User: The target is a UPF0033 domain-containing protein from Acetobacteraceae, possibly just one domain of it, and the binder is a nanobody.

Target sequence: MQDNRVPDTVMLDITGEKCPMTFVRTRLALDGLLPGGLLAVHLRGAEPHKNVTQSVRALGHLILADQAELDGTFVLTIQKKLVAPPSA

Starting nanobody: QGQLVESGGGLVQPGGSLRLSCADAGSTFSTAILGWYRQAPGKERELVARINFQSETSYADFVKGRFTISRDNAKSTLYLQMNSLKPEDTAMYYCAKLLFSLSRGLQAYWGQGTRVTVSA

Where do they meet?

Expert: The site lies mostly on the target's strands, where nonpolar L38, A40, L64 and V75 sit among polar residues such as Q67, T77 and Q79. All structures and outcomes here are computed, and none of these binders has been made or measured. Numbering runs sequentially along each chain and follows no antibody scheme.

User: What do the nanobody mutations R50L, N52I and L106Y do together?

Expert: In CDR2, R50 hydrogen-bonds to the target's G36 backbone and Q79, and N52 to its I63 backbone. In CDR3, L106 rests against target V6, T9, L38 and T77. The variant ranks far worse than the start and has no reliable placement. Losing the hydrogen-bonding side chains is a plausible cause, though the tyrosine may contribute.

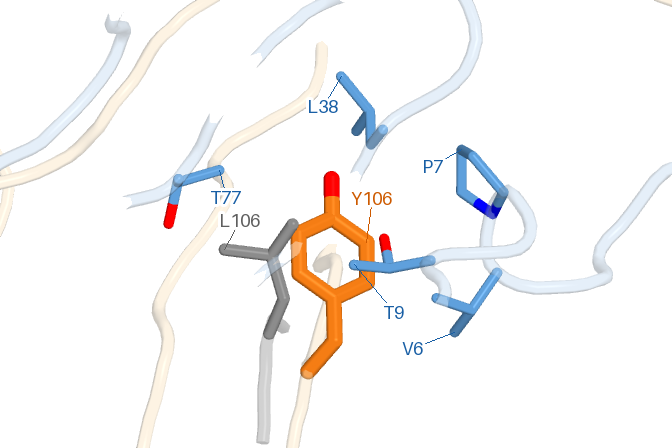
L106Y is shown near target V6, T9, L38 and T77, with the old side chain gray, the new one orange and target residues blue. The close-ups each come from a single predicted structure, whose polar contacts are dashed; the description keeps to bonds found in a majority of the models.

User: What about R50T, N52D and S58G?

Expert: Besides R50 and N52, this changes S58 in CDR2, another hydrogen-bond partner of target Q79. The modelled interface deteriorates sharply, leaving no dependable pose. Threonine probably cannot match arginine's reach, and glycine lacks serine's hydroxyl.

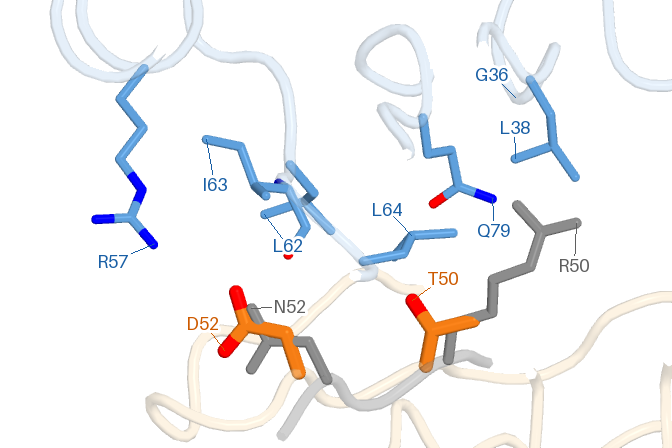
R50T and N52D are shown with target G36, I63, L64 and Q79.

User: And R50Y, F100L and A108L?

Expert: R50 lies against target L38 and L64 while making its hydrogen bonds. In CDR3, F100 covers target M11, A40, Q67 and V75, and A108 grazes N4, R5 and V6. The combination is expected to hurt badly. Its placement is uncertain, but removing both the arginine and the phenyl ring may weaken separate parts of the interface.

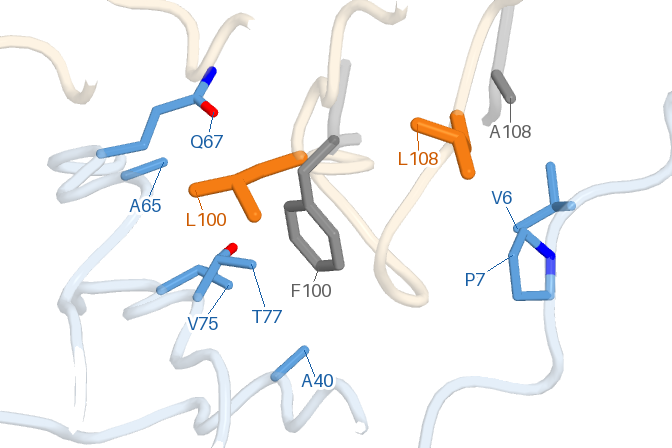
F100L and A108L appear with target V6, A40, Q67 and V75.

User: What does L102G do alone?

Expert: L102 in CDR3 leans on target H42 and E69. The variant ranks worse, with no trustworthy pose. Glycine removes the packing side chain and may also loosen the loop.

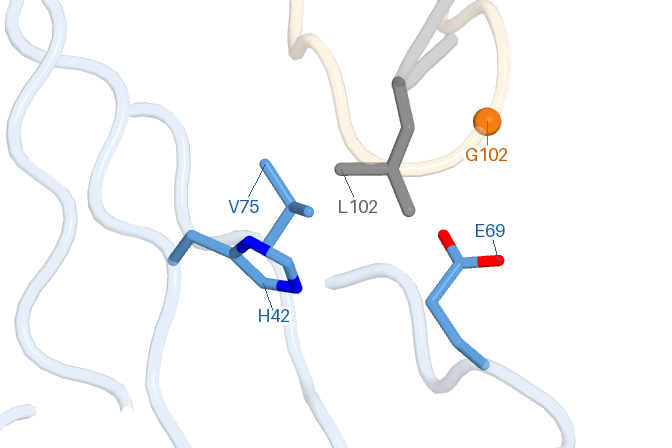
L102G is drawn beside target H42, E69 and V75.

User: How about I33N with Q54W?

Expert: I33 in CDR1 contacts target L64, A65 and T77, while Q54 in CDR2 hydrogen-bonds to target R57. This pair ranks far worse and cannot be placed reliably. Asparagine may suit that largely nonpolar patch poorly, or tryptophan may be too bulky.

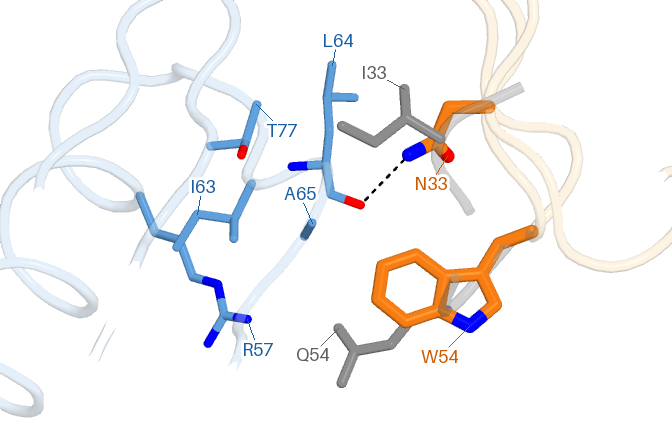
I33N and Q54W are shown with target R57, L64, A65 and T77.

User: What happens with L106V?

Expert: L106 sits among target V6, T9, L38 and T77. Valine is expected to hurt. No clear pose emerges, but the shorter side chain plausibly falls short of that surface.

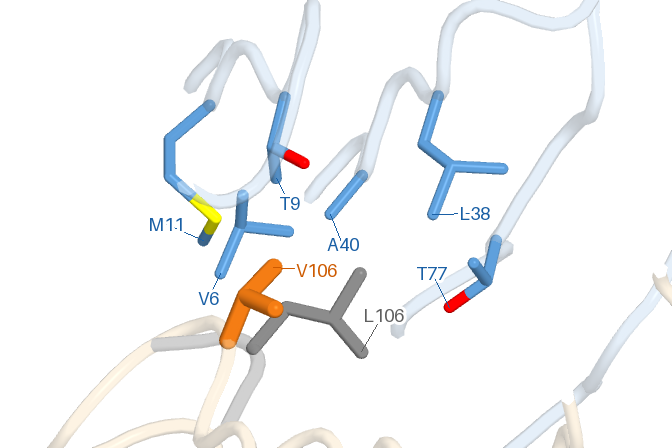
L106V appears among target V6, T9, L38 and T77.

User: And Q54E?

Expert: Q54 makes the hydrogen bond to target R57. The ranking is essentially unchanged, so the start remains the best design so far. E54 forms a salt bridge with R57, while the binder's framework L47 loses contact with target L82. The new charge pair may gain little over the hydrogen bond it replaces.

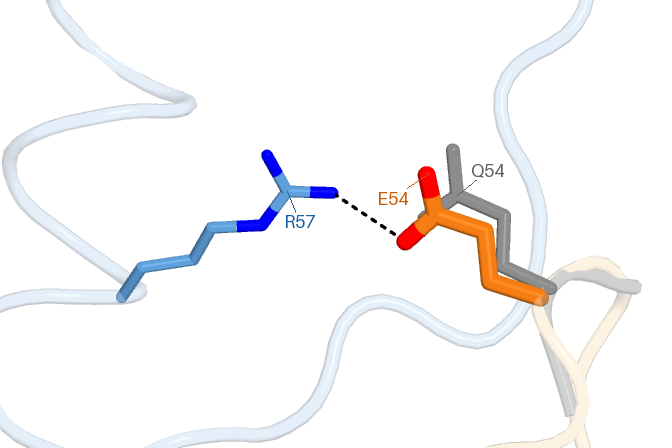
Q54E is shown next to target R57.

User: What about I33L, S58R and F100Y?

Expert: I33 touches target L64, A65 and T77, S58 bonds to Q79, and F100 covers the patch around A40 and V75. The modelled interface deteriorates greatly, and no reliable placement remains. Arginine may crowd the space serine occupies, although any of the mutations could contribute.

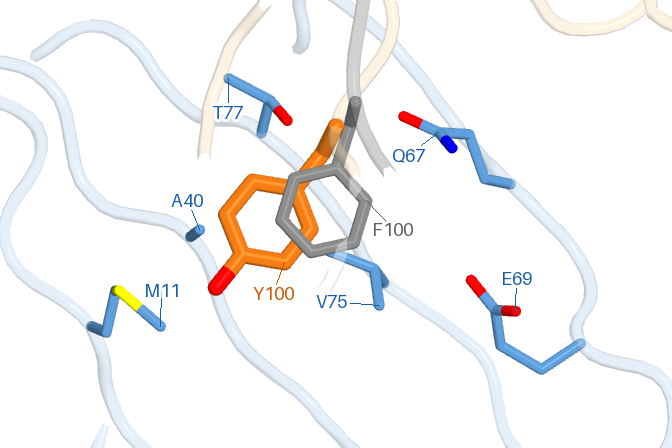
F100Y is drawn with target M11, A40, Q67 and V75.

User: How do E56F, F100H and A108T fare?

Expert: E56 in CDR2 forms a salt bridge with target R57 and touches L62. F100 lies on the A40 patch, and A108 skims the target's N-terminal stretch. The variant ranks far worse, with its pose unresolved. Losing the charge pair and putting a more polar ring on a nonpolar patch are both possible causes.

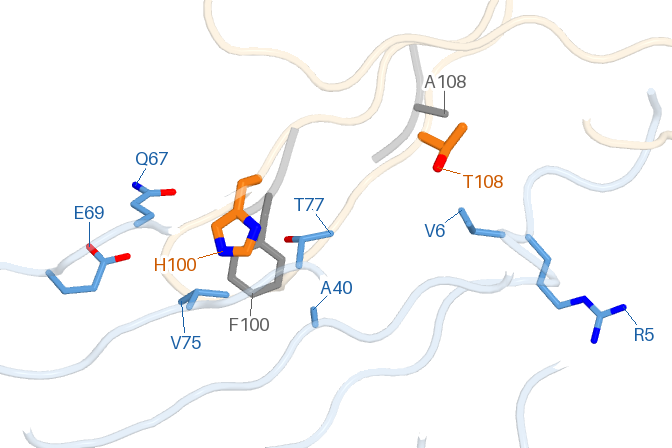
F100H and A108T appear with target R5, V6, A40 and V75.

User: What does F100Y do by itself?

Expert: F100 contacts target M11, A40, Q67 and V75, and its backbone hydrogen-bonds to Q67. The variant ranks about level with the start and is not kept. Y100 retains only A40 and V75, and the packing of binder L47 on target L82 and binder R50 on target Q79 is lost. Tyrosine seems tolerated, which points to I33L, S58R or the combination as the trouble in the earlier triple mutation.

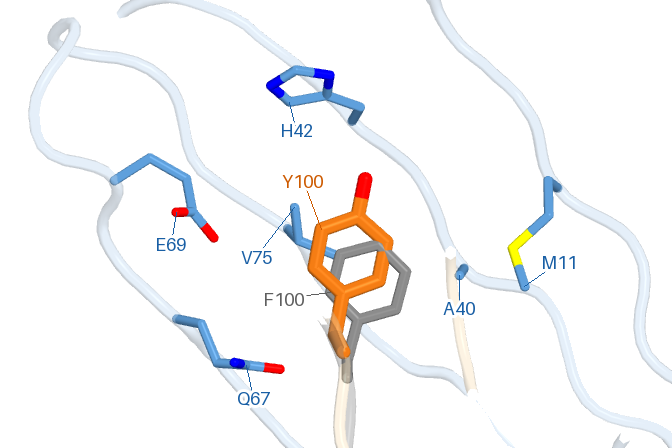
F100Y is shown among target M11, A40, H42, Q67 and V75.

User: What about T57A, L98I and L106I?

Expert: The binder's T57, in CDR2, only brushes target L62. L98 in CDR3 touches target V6, and L106 meets V6, T9, L38 and T77. This variant ranks better and becomes the best design so far, carrying all three mutations forward.

A57 makes no lasting contact, I98 adds target L38, and I106 exchanges T77 for A40. Binder N52 loses its hydrogen bond, and F53 its packing on target L64 and A65. The isoleucines may fit better around L38, but no single mutation can be credited.

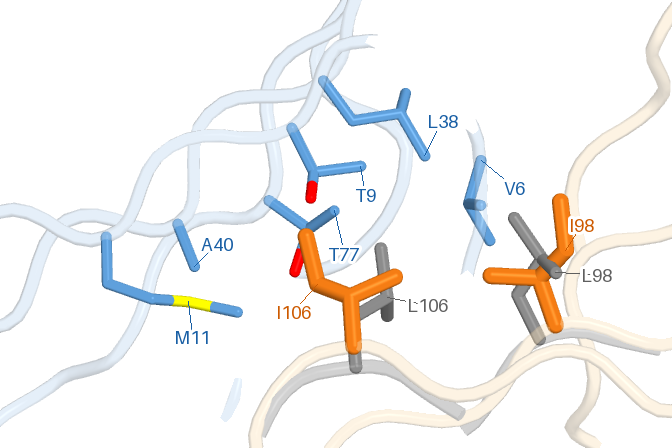
L106I and L98I are drawn with target V6, T9, L38 and A40.

User: And I106M on that design?

Expert: I106 contacts target V6, T9, L38 and A40. Methionine is expected to make little difference, so isoleucine stays. M106 trades A40 for T77, and hydrogen bonds form from binder N52 to target I63 and from the F100 backbone to target Q67. This patch apparently accepts more than one nonpolar shape.

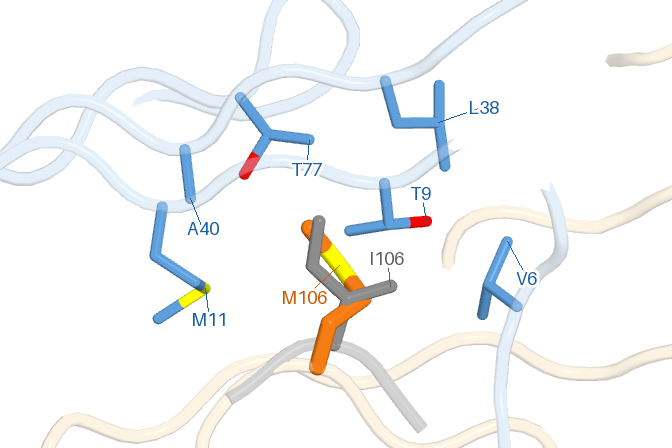
I106M appears beside target V6, T9, L38, A40 and T77.

User: What does S58Y do?

Expert: S58 hydrogen-bonds to target Q79. With tyrosine, the modelled interface deteriorates severely and the pose becomes uncertain. Tyrosine also has a hydroxyl, but its large ring probably carries that group too far and crowds the site.

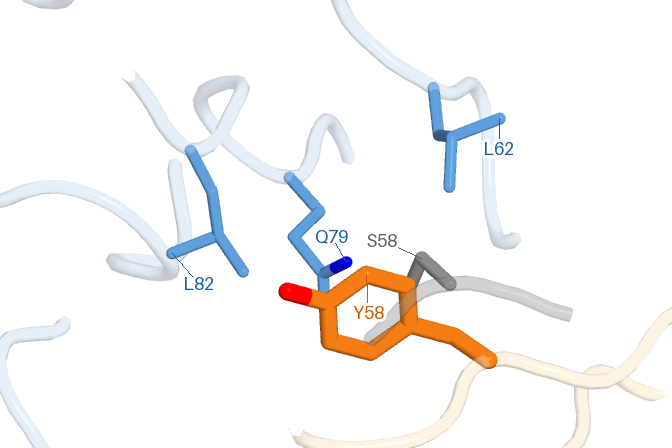
S58Y is shown with target L62, Q79 and L82.

User: How about Y59W with I98T?

Expert: Y59 in CDR2 grazes target L82, and I98 rests on target V6 and L38. The pair ranks worse. W59 still only grazes L82, while T98 keeps just a faint contact with V6. Reduced nonpolar packing at 98 is a likely cause, despite added contacts from binder F53 to target A65 and binder W110 to target V6.

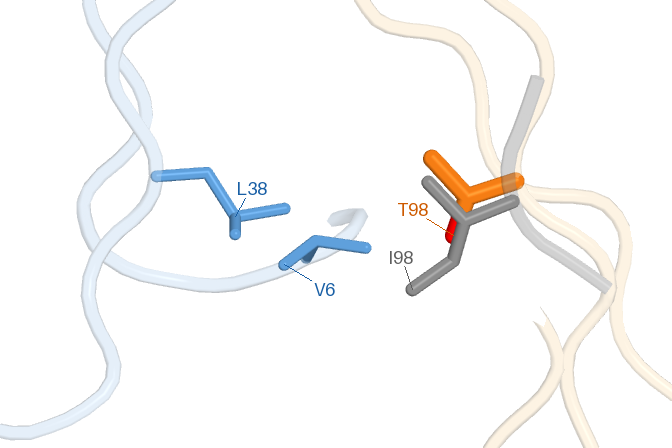
I98T is drawn next to target V6 and L38.

User: What about R50G, N52G and A108V?

Expert: In the best design so far, R50 bonds to target G36 and Q79, N52 touches L64, and A108 shares a backbone hydrogen bond with target N4. These mutations are expected to hurt. The nanobody shifts, with G50 making no steady contact, G52 hardly reaching L64 and V108 meeting target P7. Binder F53 gains contacts, F100 trades target V75 for L38, and I98 and I106 lose some packing. The shift suggests that the CDR2 side chains help hold the orientation.

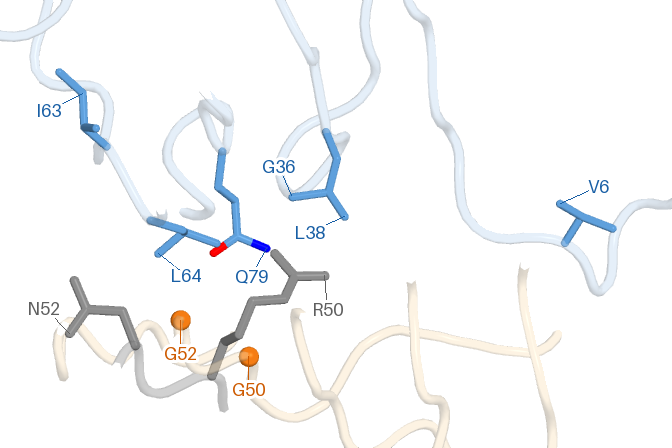
R50G and N52G appear with target G36, L38, L64 and Q79.

User: And F53S?

Expert: F53 in CDR2 now makes only glancing contact with target L64 and A65. The modelled interface improves, and F53S joins the best design so far. S53 just brushes L64, but neighbouring N52 regains its hydrogen bond to the target's I63 backbone. Removing an underused ring may let the loop settle.

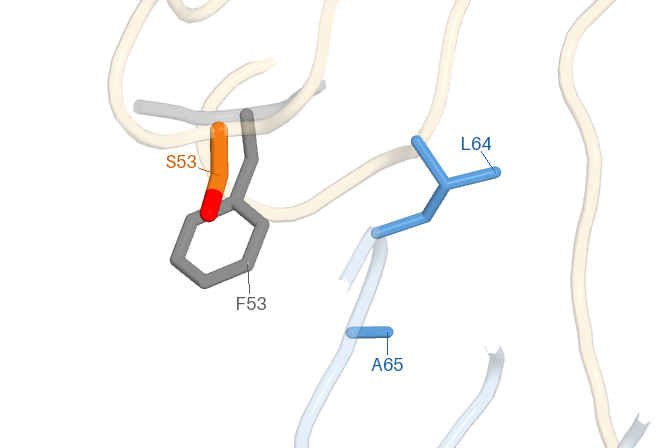
F53S is shown beside target L64 and A65.

User: What do S55G and I106F do?

Expert: S55 in CDR2 has no steady target contact, while I106 now touches target V6, T9, M11, L38 and A40. The variant ranks better, and both mutations are kept. G55 likewise makes no steady contact. F106 lies across T9, L38, L39, A40 and T77, while binder F100 stops packing against target Q67. The broad ring probably covers the strands more fully, though glycine could also help by easing the CDR2 turn.

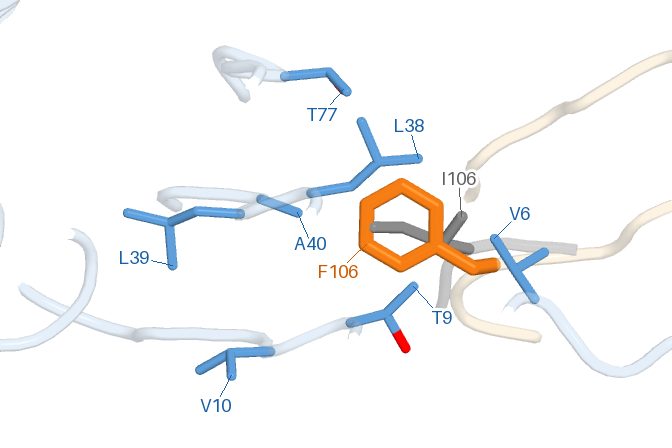
I106F is drawn among target T9, L38, L39, A40 and T77.

User: What about A108K?

Expert: A108 touches target V6 and shares a backbone hydrogen bond with N4. Lysine is expected to help, and the mutation is kept. K108 forms a salt bridge with D8 in a target loop. That pairing seems to outweigh the loss of alanine's contacts, of binder I98's packing on V6, and of framework W110's hydrogen bond to target D3.

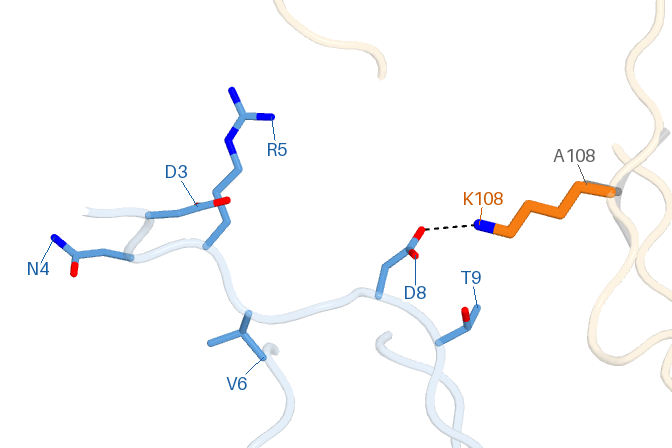
A108K appears with target D3, N4, V6 and D8.

User: Which design ranks best overall?

Expert: The one carrying F53S, S55G, T57A, L98I, L106F and A108K. It ranks far better than the start, and its interface is predicted with confidence.

Its sequence: QGQLVESGGGLVQPGGSLRLSCADAGSTFSTAILGWYRQAPGKERELVARINSQGEASYADFVKGRFTISRDNAKSTLYLQMNSLKPEDTAMYYCAKILFSLSRGFQKYWGQGTRVTVSA

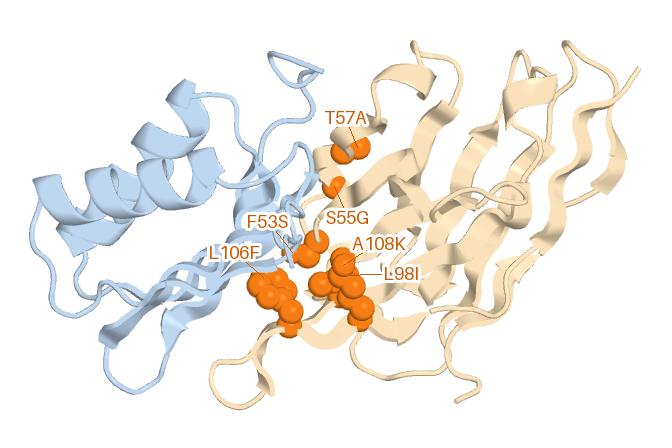
The whole final complex is shown with the target pale blue, the binder pale orange and the side chains that differ from the start as orange spheres.

User: What does this target want from a binder?

Expert: The predictions favor nonpolar CDR3 side chains spread over the target's strands: I98 on L38, F100 on M11, A40 and V75, L102 on H42, E69 and V75, and F106 on T9, L38, A40 and T77. Tyrosine is tolerated at 100, and 106 appears to suit a sizeable hydrophobic residue. Binder I33 extends the packing to target L64 and T77, with E56 against L62 and L47 against L82.

They also favor keeping the polar contacts of CDR2: a long R50 reaching target G36 and Q79, N52 bonding to the I63 backbone, and a small S58 bonding to Q79. Serine is preferred to phenylalanine at 53, and a lysine at 108 complements target D8.

The predictions argue against a bulky ring at 58, glycine at 102 and valine at 106. Replacing I33, R50 or N52, or making 98 polar, also looks risky, although that evidence comes only from combined mutations.